# Side-chain replacements in a minibinder against a Rhizoctonia solani transmembrane protein

A leucine with acidic neighbours marks out this binding site, a patch of grease beside a cluster of negative charge. It belongs to a transmembrane protein from Rhizoctonia solani, and the sequence used here may be just one domain. All structures and outcomes below come from computer prediction, with no binding measured at the bench.

Target: MRFPRATLSILALSPFLGALAGSSTRAELERRQNASSMAAVFSNAQSKIDALLPADTQPISDPELALTTMSQVFDFTNIVTATMDTFNEGDESLLIDLDGKTLDDVQMAEKVVQLWQSIGRAASLVKDSGSGSVATMIQVTALNIELCADDISRVAPGVSKLPNVLEAAKINQELMSGIVGSMLGPEFDLD

Starting binder: MSPARRLYRIFERAARRFRALREFLREEGRLNDDVGYALLKLYEEHIARVKAKVERYERRRRR

Here is the predicted structure of the unmutated complex.
């Protein structure tokens, strides 16, 4: 990894932020042990978000719970972004999922869209917390999505060019920008 | 637009947002708050990651 992980900043701080550092350390170990493909890293992140935010999850207005929740979503996307950075175009196993099945570009695109939508849902669930810290976590998570999208276009251009991926990225960007703007004011808009 | 130019735009936007976040925390009296400091450091590290990607991309585009 070419730059310090978020772990160093988090470890210098309160016990609450120490939990975030522990999550970042586990993410590093999981990256080295499990993620060998784009399909697998997206499937892993989706599974973790689904476990964190089941479909019946109610809006989270408590600022500390909202921060913890959004920080975990950030950690999951950070794993995806950091892992995607290690891949190269032409790597033969990029689309082999956790179950050993090889996805085509359309199937991989559906995983990308699903993850973007799940992250947007997470931001929507925490938007009324009234916390600038939560809004900051939304901003850095959105940046992870942009970096990940850049990596997808580099290593899997057949996936990144599909209309559903492009549309989902736009919708997610508009949603998360609107949420941050309502929380912090228009000068913090992601766009 | 070239990939490097796209990443430069992302970097510039992130830097602008970092400065805005810092001013917001200052106005709220939270600039020296441990949580506020952690968020600024986290954001600085994220901006550094973007800059590193830009630099790597430019190195790969040898003449």

The leucine is the target's Leu147, near Asp85, Glu146, Asp150 and Asp151. The 63-residue binder meets this mostly helical site with two helices. Its second helix lays Arg49, Val50 and Lys53 against Leu147, while its first reaches from Asp150 to Phe188 and the target's acidic tail.

Each variant is built from, and compared with, the best design so far, called the incumbent. Replacements are always in the binder, and residues numbered above 63 always belong to the target.

## Arg49Glu

Arg49Glu ranks lower than the starting design. On the second helix, Arg49 hydrogen-bonds to the target's Asn78 and rests against Leu147. The variant has no reliable predicted placement, so its contacts are unknown. A short, negative side chain plausibly covers the leucine poorly and is unwelcome near Asp85. The starting design stays.

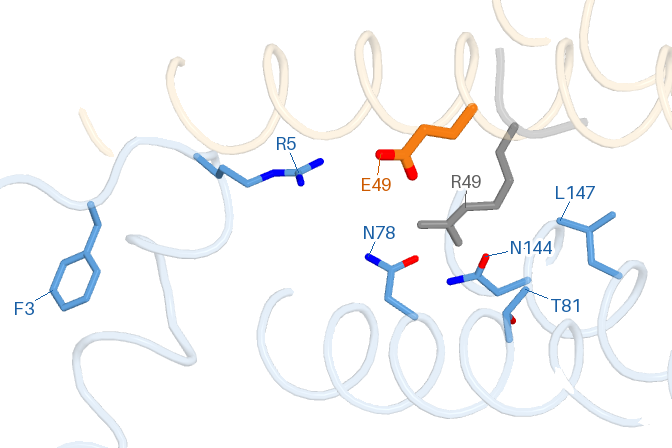
Arg49Glu near Asn78, Thr81, Asn144 and Leu147, with the old side chain gray, the new one orange and target residues blue. In every panel, a dashed line is a polar contact in that particular model; the discussion ignores those that don't recur across predictions.

## Ala20Gln/Leu21Thr/Tyr43Trp

Ala20Gln/Leu21Thr/Tyr43Trp comes out ahead in the prediction. On the first helix, Gln20 keeps alanine's contact with Phe188 and adds a hydrogen bond to the Glu187 backbone. Leu21 lay against Thr136, whereas the smaller Thr21 only grazes it and Gln139. On the second helix, Tyr43 touched Val140, and the broader Trp43 also covers Thr136, Gln139 and Leu143.

Wider burial and the added hydrogen bond could both contribute, but the binder also shifts, and no single replacement can take the credit. All three enter the incumbent.

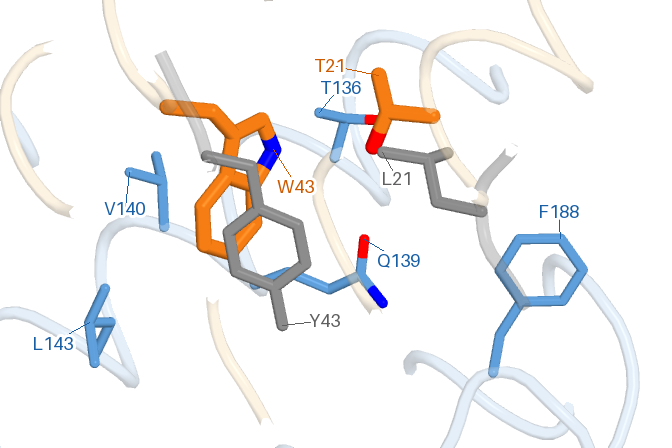
Tyr43Trp and Leu21Thr with target Thr136, Gln139, Val140, Leu143 and Phe188.

## Phe24Tyr/Lys41Leu/Glu45Gln

With Phe24Tyr/Lys41Leu/Glu45Gln, predicted affinity is essentially unchanged. Tyr24, on the first helix, keeps phenylalanine's packing against Gly132 and Leu184 and adds a hydrogen bond to the Gly132 backbone. Positions 41 and 45 make no lasting target contact before or after. A hydrogen bond may do little more than repay the cost of shedding water. None of these replacements is kept.

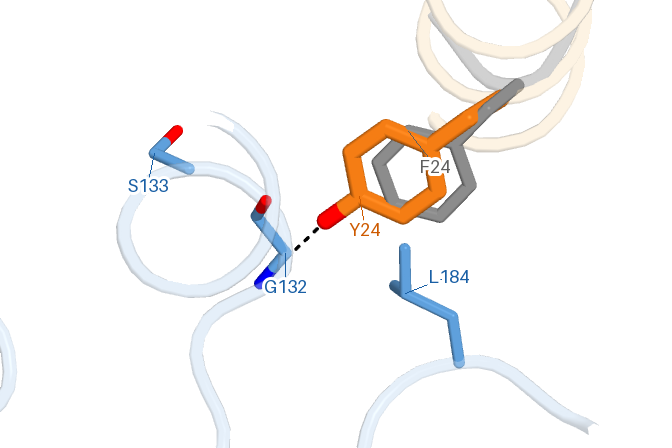
Phe24Tyr beside Gly132, Ser133 and Leu184, with the old binder overlaid on the new pose.

## Arg13Glu/Ala15Glu/Val50Lys

Arg13Glu/Ala15Glu/Val50Lys brings a large predicted loss, and the variant cannot be placed with confidence. In the incumbent, Arg13 on the first helix forms a salt bridge with Glu146, Ala15 has no persistent partner, and Val50 leans on Leu147. Glu13 would face a like charge, and Lys50 would bring a charge to a hydrophobic contact. Either could be costly, though the effects cannot be separated. The incumbent stands.

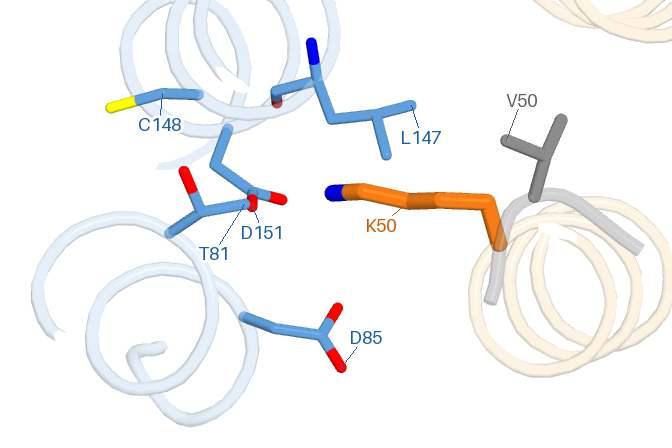
Val50Lys near Asp85, Leu147 and Asp151, with the variant overlaid on the earlier design's pose.

## Arg49Phe

Arg49Phe alone yields a predicted gain. Arginine's hydrogen bonds to Asn78 and Asn144 disappear. The ring retains the Leu147 contact and also settles against the target's Phe16, Thr81 and Asp85.

Taken with the glutamate result, this suggests that position 49 profits from covering surface and does not need a positive charge. Phe49 is carried forward.

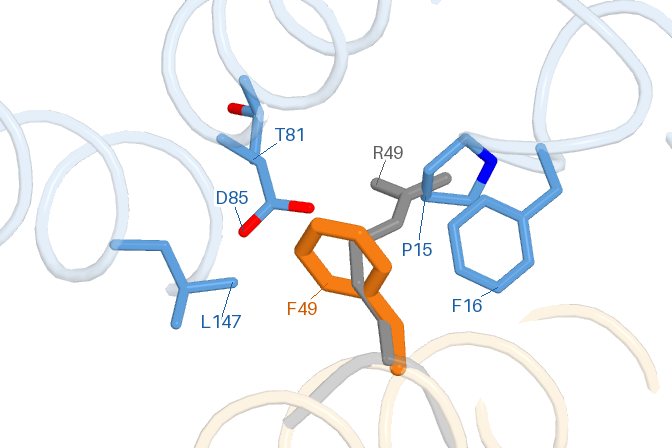
Arg49Phe among target Phe16, Thr81, Asp85 and Leu147, with the old binder overlaid on the new pose.

## Asp34Pro/Trp43Phe

Asp34Pro/Trp43Phe ranks far higher. Asp34 only brushed the target's Arg2, and Pro34 has no stable target contact. It sits near the start of the second helix, where proline's rigid backbone is often well accommodated. Phe43 trades tryptophan's broad footprint for a compact one on Met137 and Val140.

The binder shifts: Thr21 gains a hydrogen bond to Thr136 and Arg17 one to the Asp191 backbone, while Leu7 and Ala14 lose contacts. A smaller ring may let the helices seat better, but proline's share is unknown. Both replacements join the incumbent.

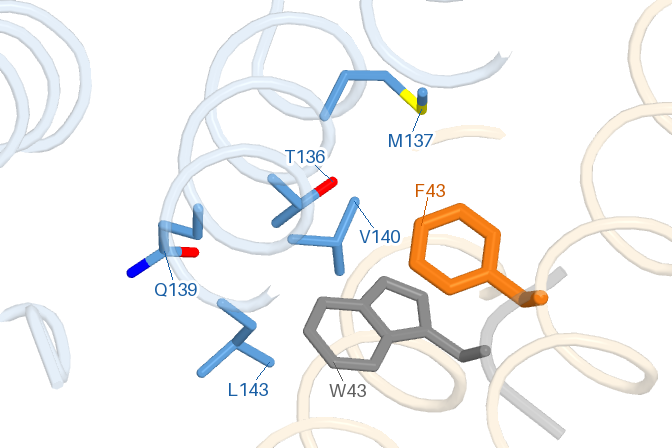
Trp43Phe against Thr136, Met137, Gln139, Val140 and Leu143.

## Arg13Lys/Leu25Tyr/Tyr57Arg

Arg13Lys/Leu25Tyr/Tyr57Arg is expected to help. Lys13 preserves the Glu146 salt bridge but gives up arginine's packing on Leu143 and Asp191. Where Leu25 touched Ser133, Tyr25 hydrogen-bonds to Thr136 and the Gly132 backbone. Late in the second helix, Tyr57 had no regular partner, while Arg57 pairs with Asp150 and Asp151, despite the target's positive Arg154 nearby.

The pose moves again, bringing binder Arg16 into a salt bridge with Asp191 and costing Arg17 and Thr21 their recent hydrogen bonds. Better charge matching is a reasonable explanation, though the gain belongs to the set. All three are retained.

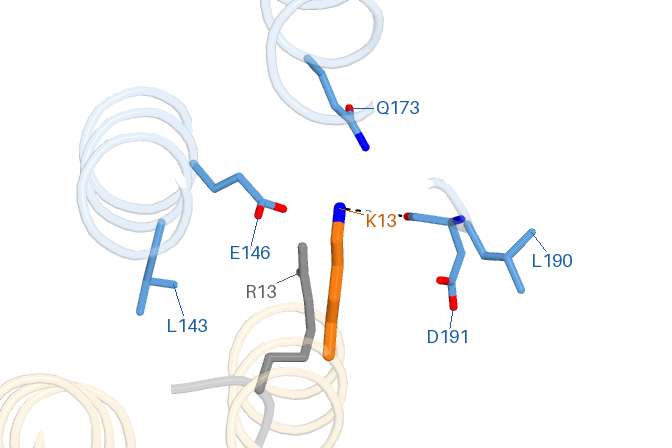
Arg13Lys with Leu143, Glu146, Gln173, Leu190 and Asp191.

## Phe24Tyr/Val35Thr/His46Lys

Phe24Tyr/Val35Thr/His46Lys finishes level with the incumbent in the prediction. Tyr24 adds Phe188 to the existing Leu184 contact, and Thr35, like valine, only skims Leu67 and Ser133. Midway along the second helix, His46 packs against Leu143 and Asn144 and hydrogen-bonds to the latter. Lys46 loses the packing but bonds to both Asn78 and Asn144, perhaps an even exchange. The variant is set aside.

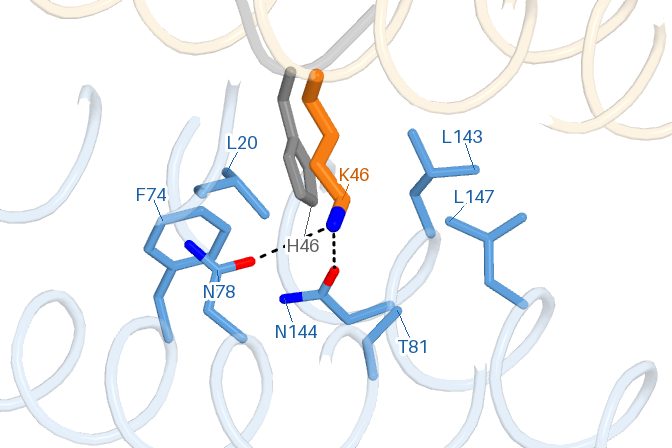
His46Lys near Phe74, Asn78, Leu143, Asn144 and Leu147.

## Pro34Glu/Phe43Trp/Lys53Arg

Pro34Glu/Phe43Trp/Lys53Arg falls behind in the prediction. Position 34 remains free of the target, and Trp43 touches Gln139 and Val140, as Phe43 now does. Arg53 keeps lysine's Leu147 contact and salt bridges to Asp85 and Asp151, adding a hydrogen bond to the Thr81 backbone.

Meanwhile, Phe49 loses its hold on Thr81 and Asp85. The bulkier arginine may crowd it, but the other replacements could equally be responsible. Nothing is carried forward.

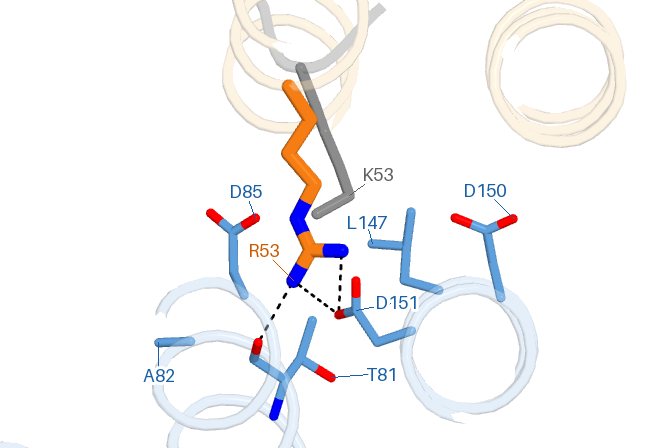
Lys53Arg with Thr81, Asp85, Leu147, Asp150 and Asp151.

## Arg17Glu

Arg17Glu is expected to hurt badly, and it leaves no dependable pose. Arg17, on the first helix, only lightly touches Gln139 and the target's tail from Phe188 to Asp191. That tail is rich in carboxylates, so repulsion is the likely cause. Charge can act at a distance even where direct contact is faint. Arg17 stays.

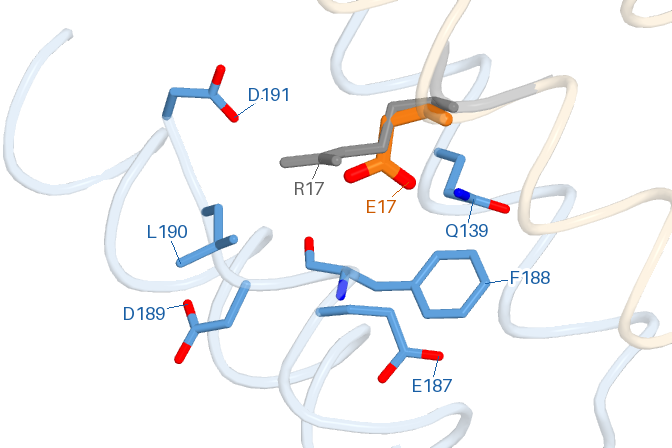
Arg17Glu near Gln139 and the stretch from Glu187 to Asp191, with the variant overlaid on the earlier design's pose.

## Arg17Lys

Arg17Lys makes no appreciable difference to predicted affinity. In place of arginine's glancing contacts, lysine hydrogen-bonds to the backbones of Phe188 and Leu190, while binder Arg16 loses its bridge to Asp191. With both basic residues tolerated and glutamate disfavoured, charge seems to matter more here than exact shape. The incumbent keeps arginine.

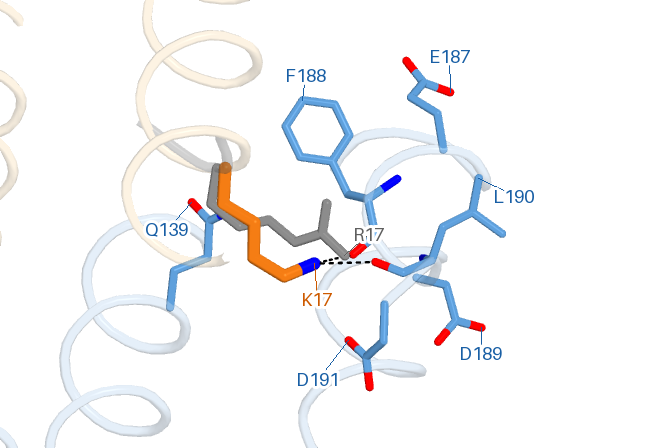
Arg17Lys beside Gln139, Glu187, Phe188, Asp189, Leu190 and Asp191.

## Phe24Tyr

On its own, Phe24Tyr ranks about the same as the incumbent. Either ring lies against Leu184, and added contacts at binder Ile10, Lys13 and His46 bring no predicted benefit. The hydroxyl appears dispensable, and Phe24 remains.

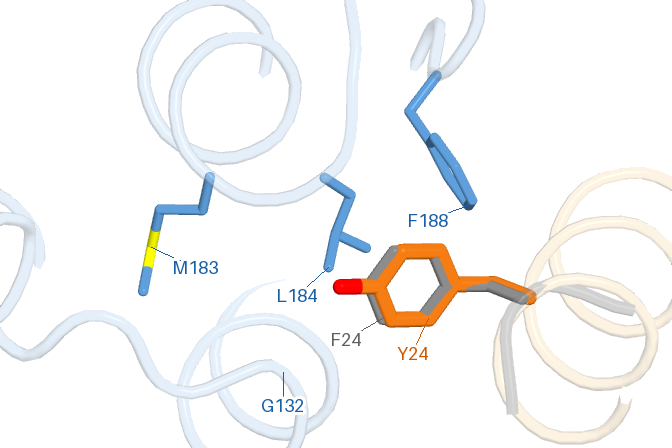
Phe24Tyr with Gly132, Met183, Leu184 and Phe188.

## Leu39Ile/Phe43Trp/Val50Ala

Predicted affinity is lower for Leu39Ile/Phe43Trp/Val50Ala, all on the second helix. Ile39 adds Leu67 and Thr136 to leucine's contacts with Ser133 and Met137, and Trp43 also spreads onto Thr136. Ala50 still meets Leu147 but lacks valine's reach to Leu143, and Arg57 loses its bridge to Asp151.

Crowding around Thr136 or thinner packing at position 50 could explain the loss. The incumbent is unchanged.

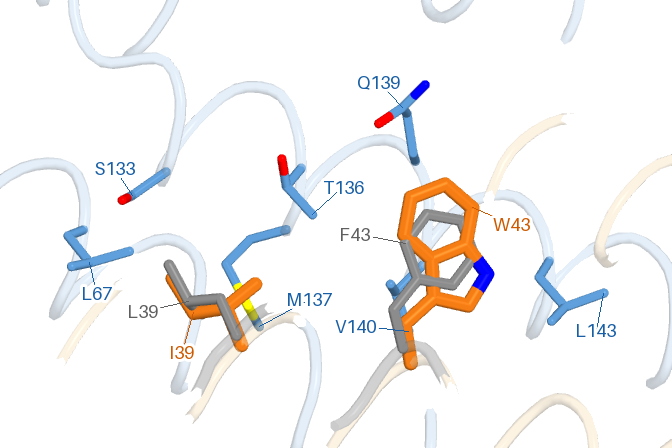
Leu39Ile and Phe43Trp near Leu67, Ser133, Thr136, Met137, Gln139 and Val140.

## Arg30Leu/Pro34Glu/Val35Thr

Arg30Leu/Pro34Glu/Val35Thr produces a predicted loss. Arg30, in the loop between the helices, hydrogen-bonds to Ser133, which a leucine side chain cannot do. Glu34 stays clear of the target, and Thr35 keeps valine's faint contacts. The missing bond is the visible suspect, although removing proline might also loosen the start of the helix. The variant is dropped.

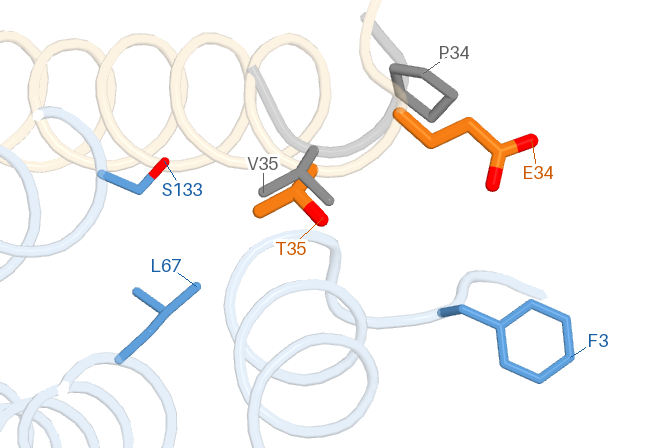
Val35Thr and Pro34Glu with target Phe3, Leu67 and Ser133.

## Val35Thr/His46Lys

Val35Thr/His46Lys is neutral in the prediction. Position 35 again hardly reaches Leu67 and Ser133. Lys46 exchanges histidine's packing for contact with Phe74 and hydrogen-bonds to Asn78 as well as Asn144, while binder Leu7 and Arg16 lose their partners. Either hydrogen-bond donor seems to suit this asparagine-lined spot. Neither replacement is adopted.

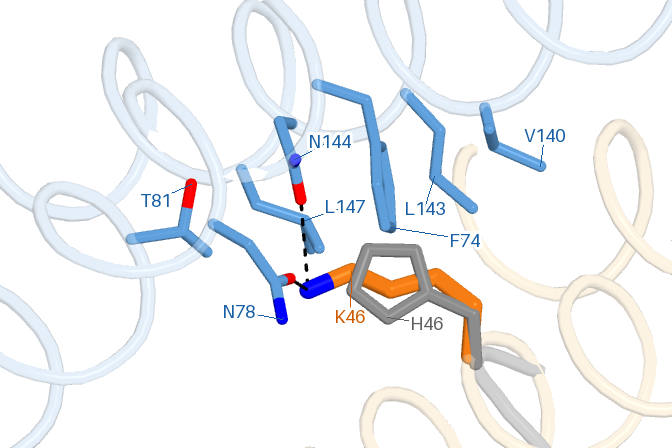
His46Lys among Phe74, Asn78, Leu143 and Asn144.

## Pro34Glu/Phe43Trp

Pro34Glu/Phe43Trp ranks lower. Glu34, like proline, finds no lasting partner, and Trp43 adds Thr136 to the Gln139 and Val140 contacts. The contacts alone do not explain the result. It does show that this pair incurs a predicted loss without Lys53Arg. Pro34 and Phe43 remain.

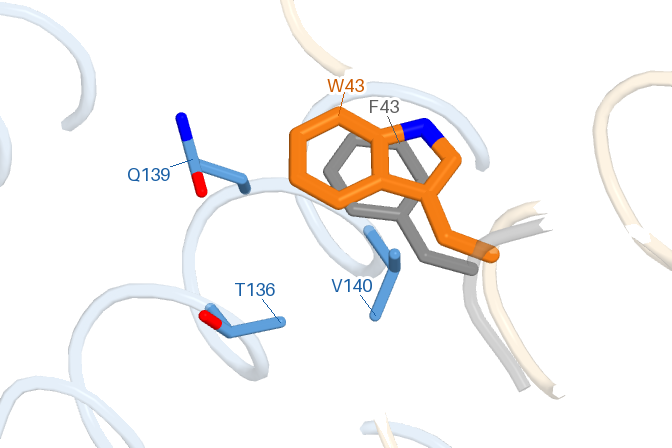
Phe43Trp against Thr136, Gln139 and Val140.

## Gly36Val

Gly36Val neither gains nor loses in the prediction. Neither residue at this early position in the second helix holds a target contact. Elsewhere, Tyr25 and Leu39 pick up contacts, while Arg30 loses its Ser133 hydrogen bond and Leu7 leaves Asp150. The Arg30 bond therefore looks replaceable, at least when neighbours compensate. Gly36 stays.

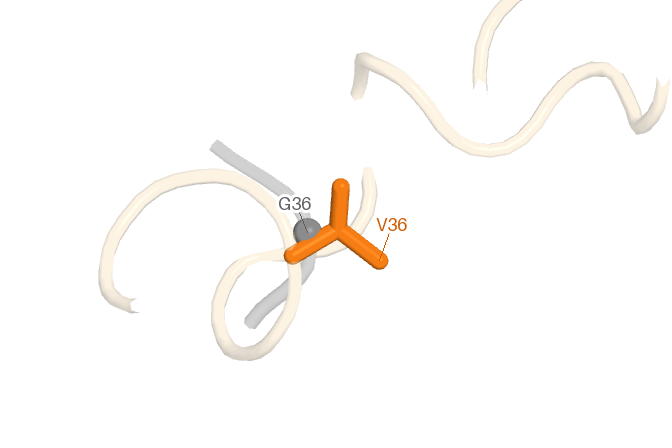
Gly36Val, with no target residue near enough to be drawn.

## Phe24Tyr/Pro34Glu/His46Lys

Phe24Tyr/Pro34Glu/His46Lys ties with the incumbent in the prediction and is not kept. Tyr24 rests on Leu184 as phenylalanine does, and Glu34 stays off the target. Lys46 keeps histidine's Leu143 contact and Asn144 hydrogen bond while also reaching Phe74 and Asn78.

Glu34 is tolerated in this company, which shifts suspicion for the earlier losses toward Trp43 and Leu30, although neither is tested alone.

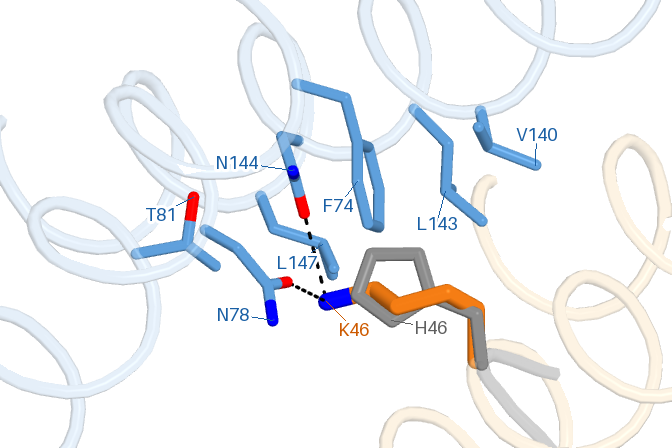
His46Lys with Phe74, Asn78, Val140, Leu143, Asn144 and Leu147.

## The resulting design and what the target wants

The best design overall is the incumbent established by Arg13Lys/Leu25Tyr/Tyr57Arg: MSPARRLYRIFEKAARRFRQTREFYREEGRLNDPVGYALLKLFEEHIAFVKAKVERRERRRRR

Relative to the start, it carries Arg13Lys/Ala20Gln/Leu21Thr/Leu25Tyr/Asp34Pro/Tyr43Phe/Arg49Phe/Tyr57Arg. It ranks far higher, and its interface is predicted with confidence.

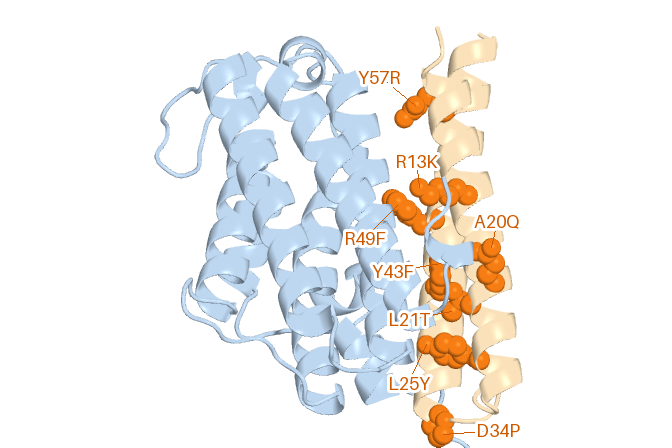
The whole final complex, with the target pale blue, the binder pale orange and side chains that differ from the start as orange spheres.

The predictions favour a hydrophobic centre bordered by positive charge. Around the target's Leu143 and Leu147, the binder presents Ile10, Ala14, Phe49 and Val50, and the aromatic ring at 49 is the one gain traced to a single replacement. Leu39, Leu42 and Phe43 extend the packing toward Met137 and Val140. At 43, tryptophan features in an early gain, but every variant that restores it in place of phenylalanine ranks lower.

Basic side chains suit the acidic border: position 13 faces Glu146, positions 16 and 17 face the tail, and positions 53, 56 and 57 serve Asp85, Asp150 and Asp151. The favoured design also offers hydrogen bonds from Thr21, Tyr25 and Arg30 to the stretch from Gly132 to Gln139. Position 46 accepts histidine or lysine beside Asn144, and position 24 accepts phenylalanine or tyrosine on Leu184.

Above all, the predictions argue against glutamate at 17 or 49. Glutamate at 13, lysine or alanine at 50, leucine at 30 and a return to tryptophan at 43 also call for caution, though that evidence comes only from combined replacements.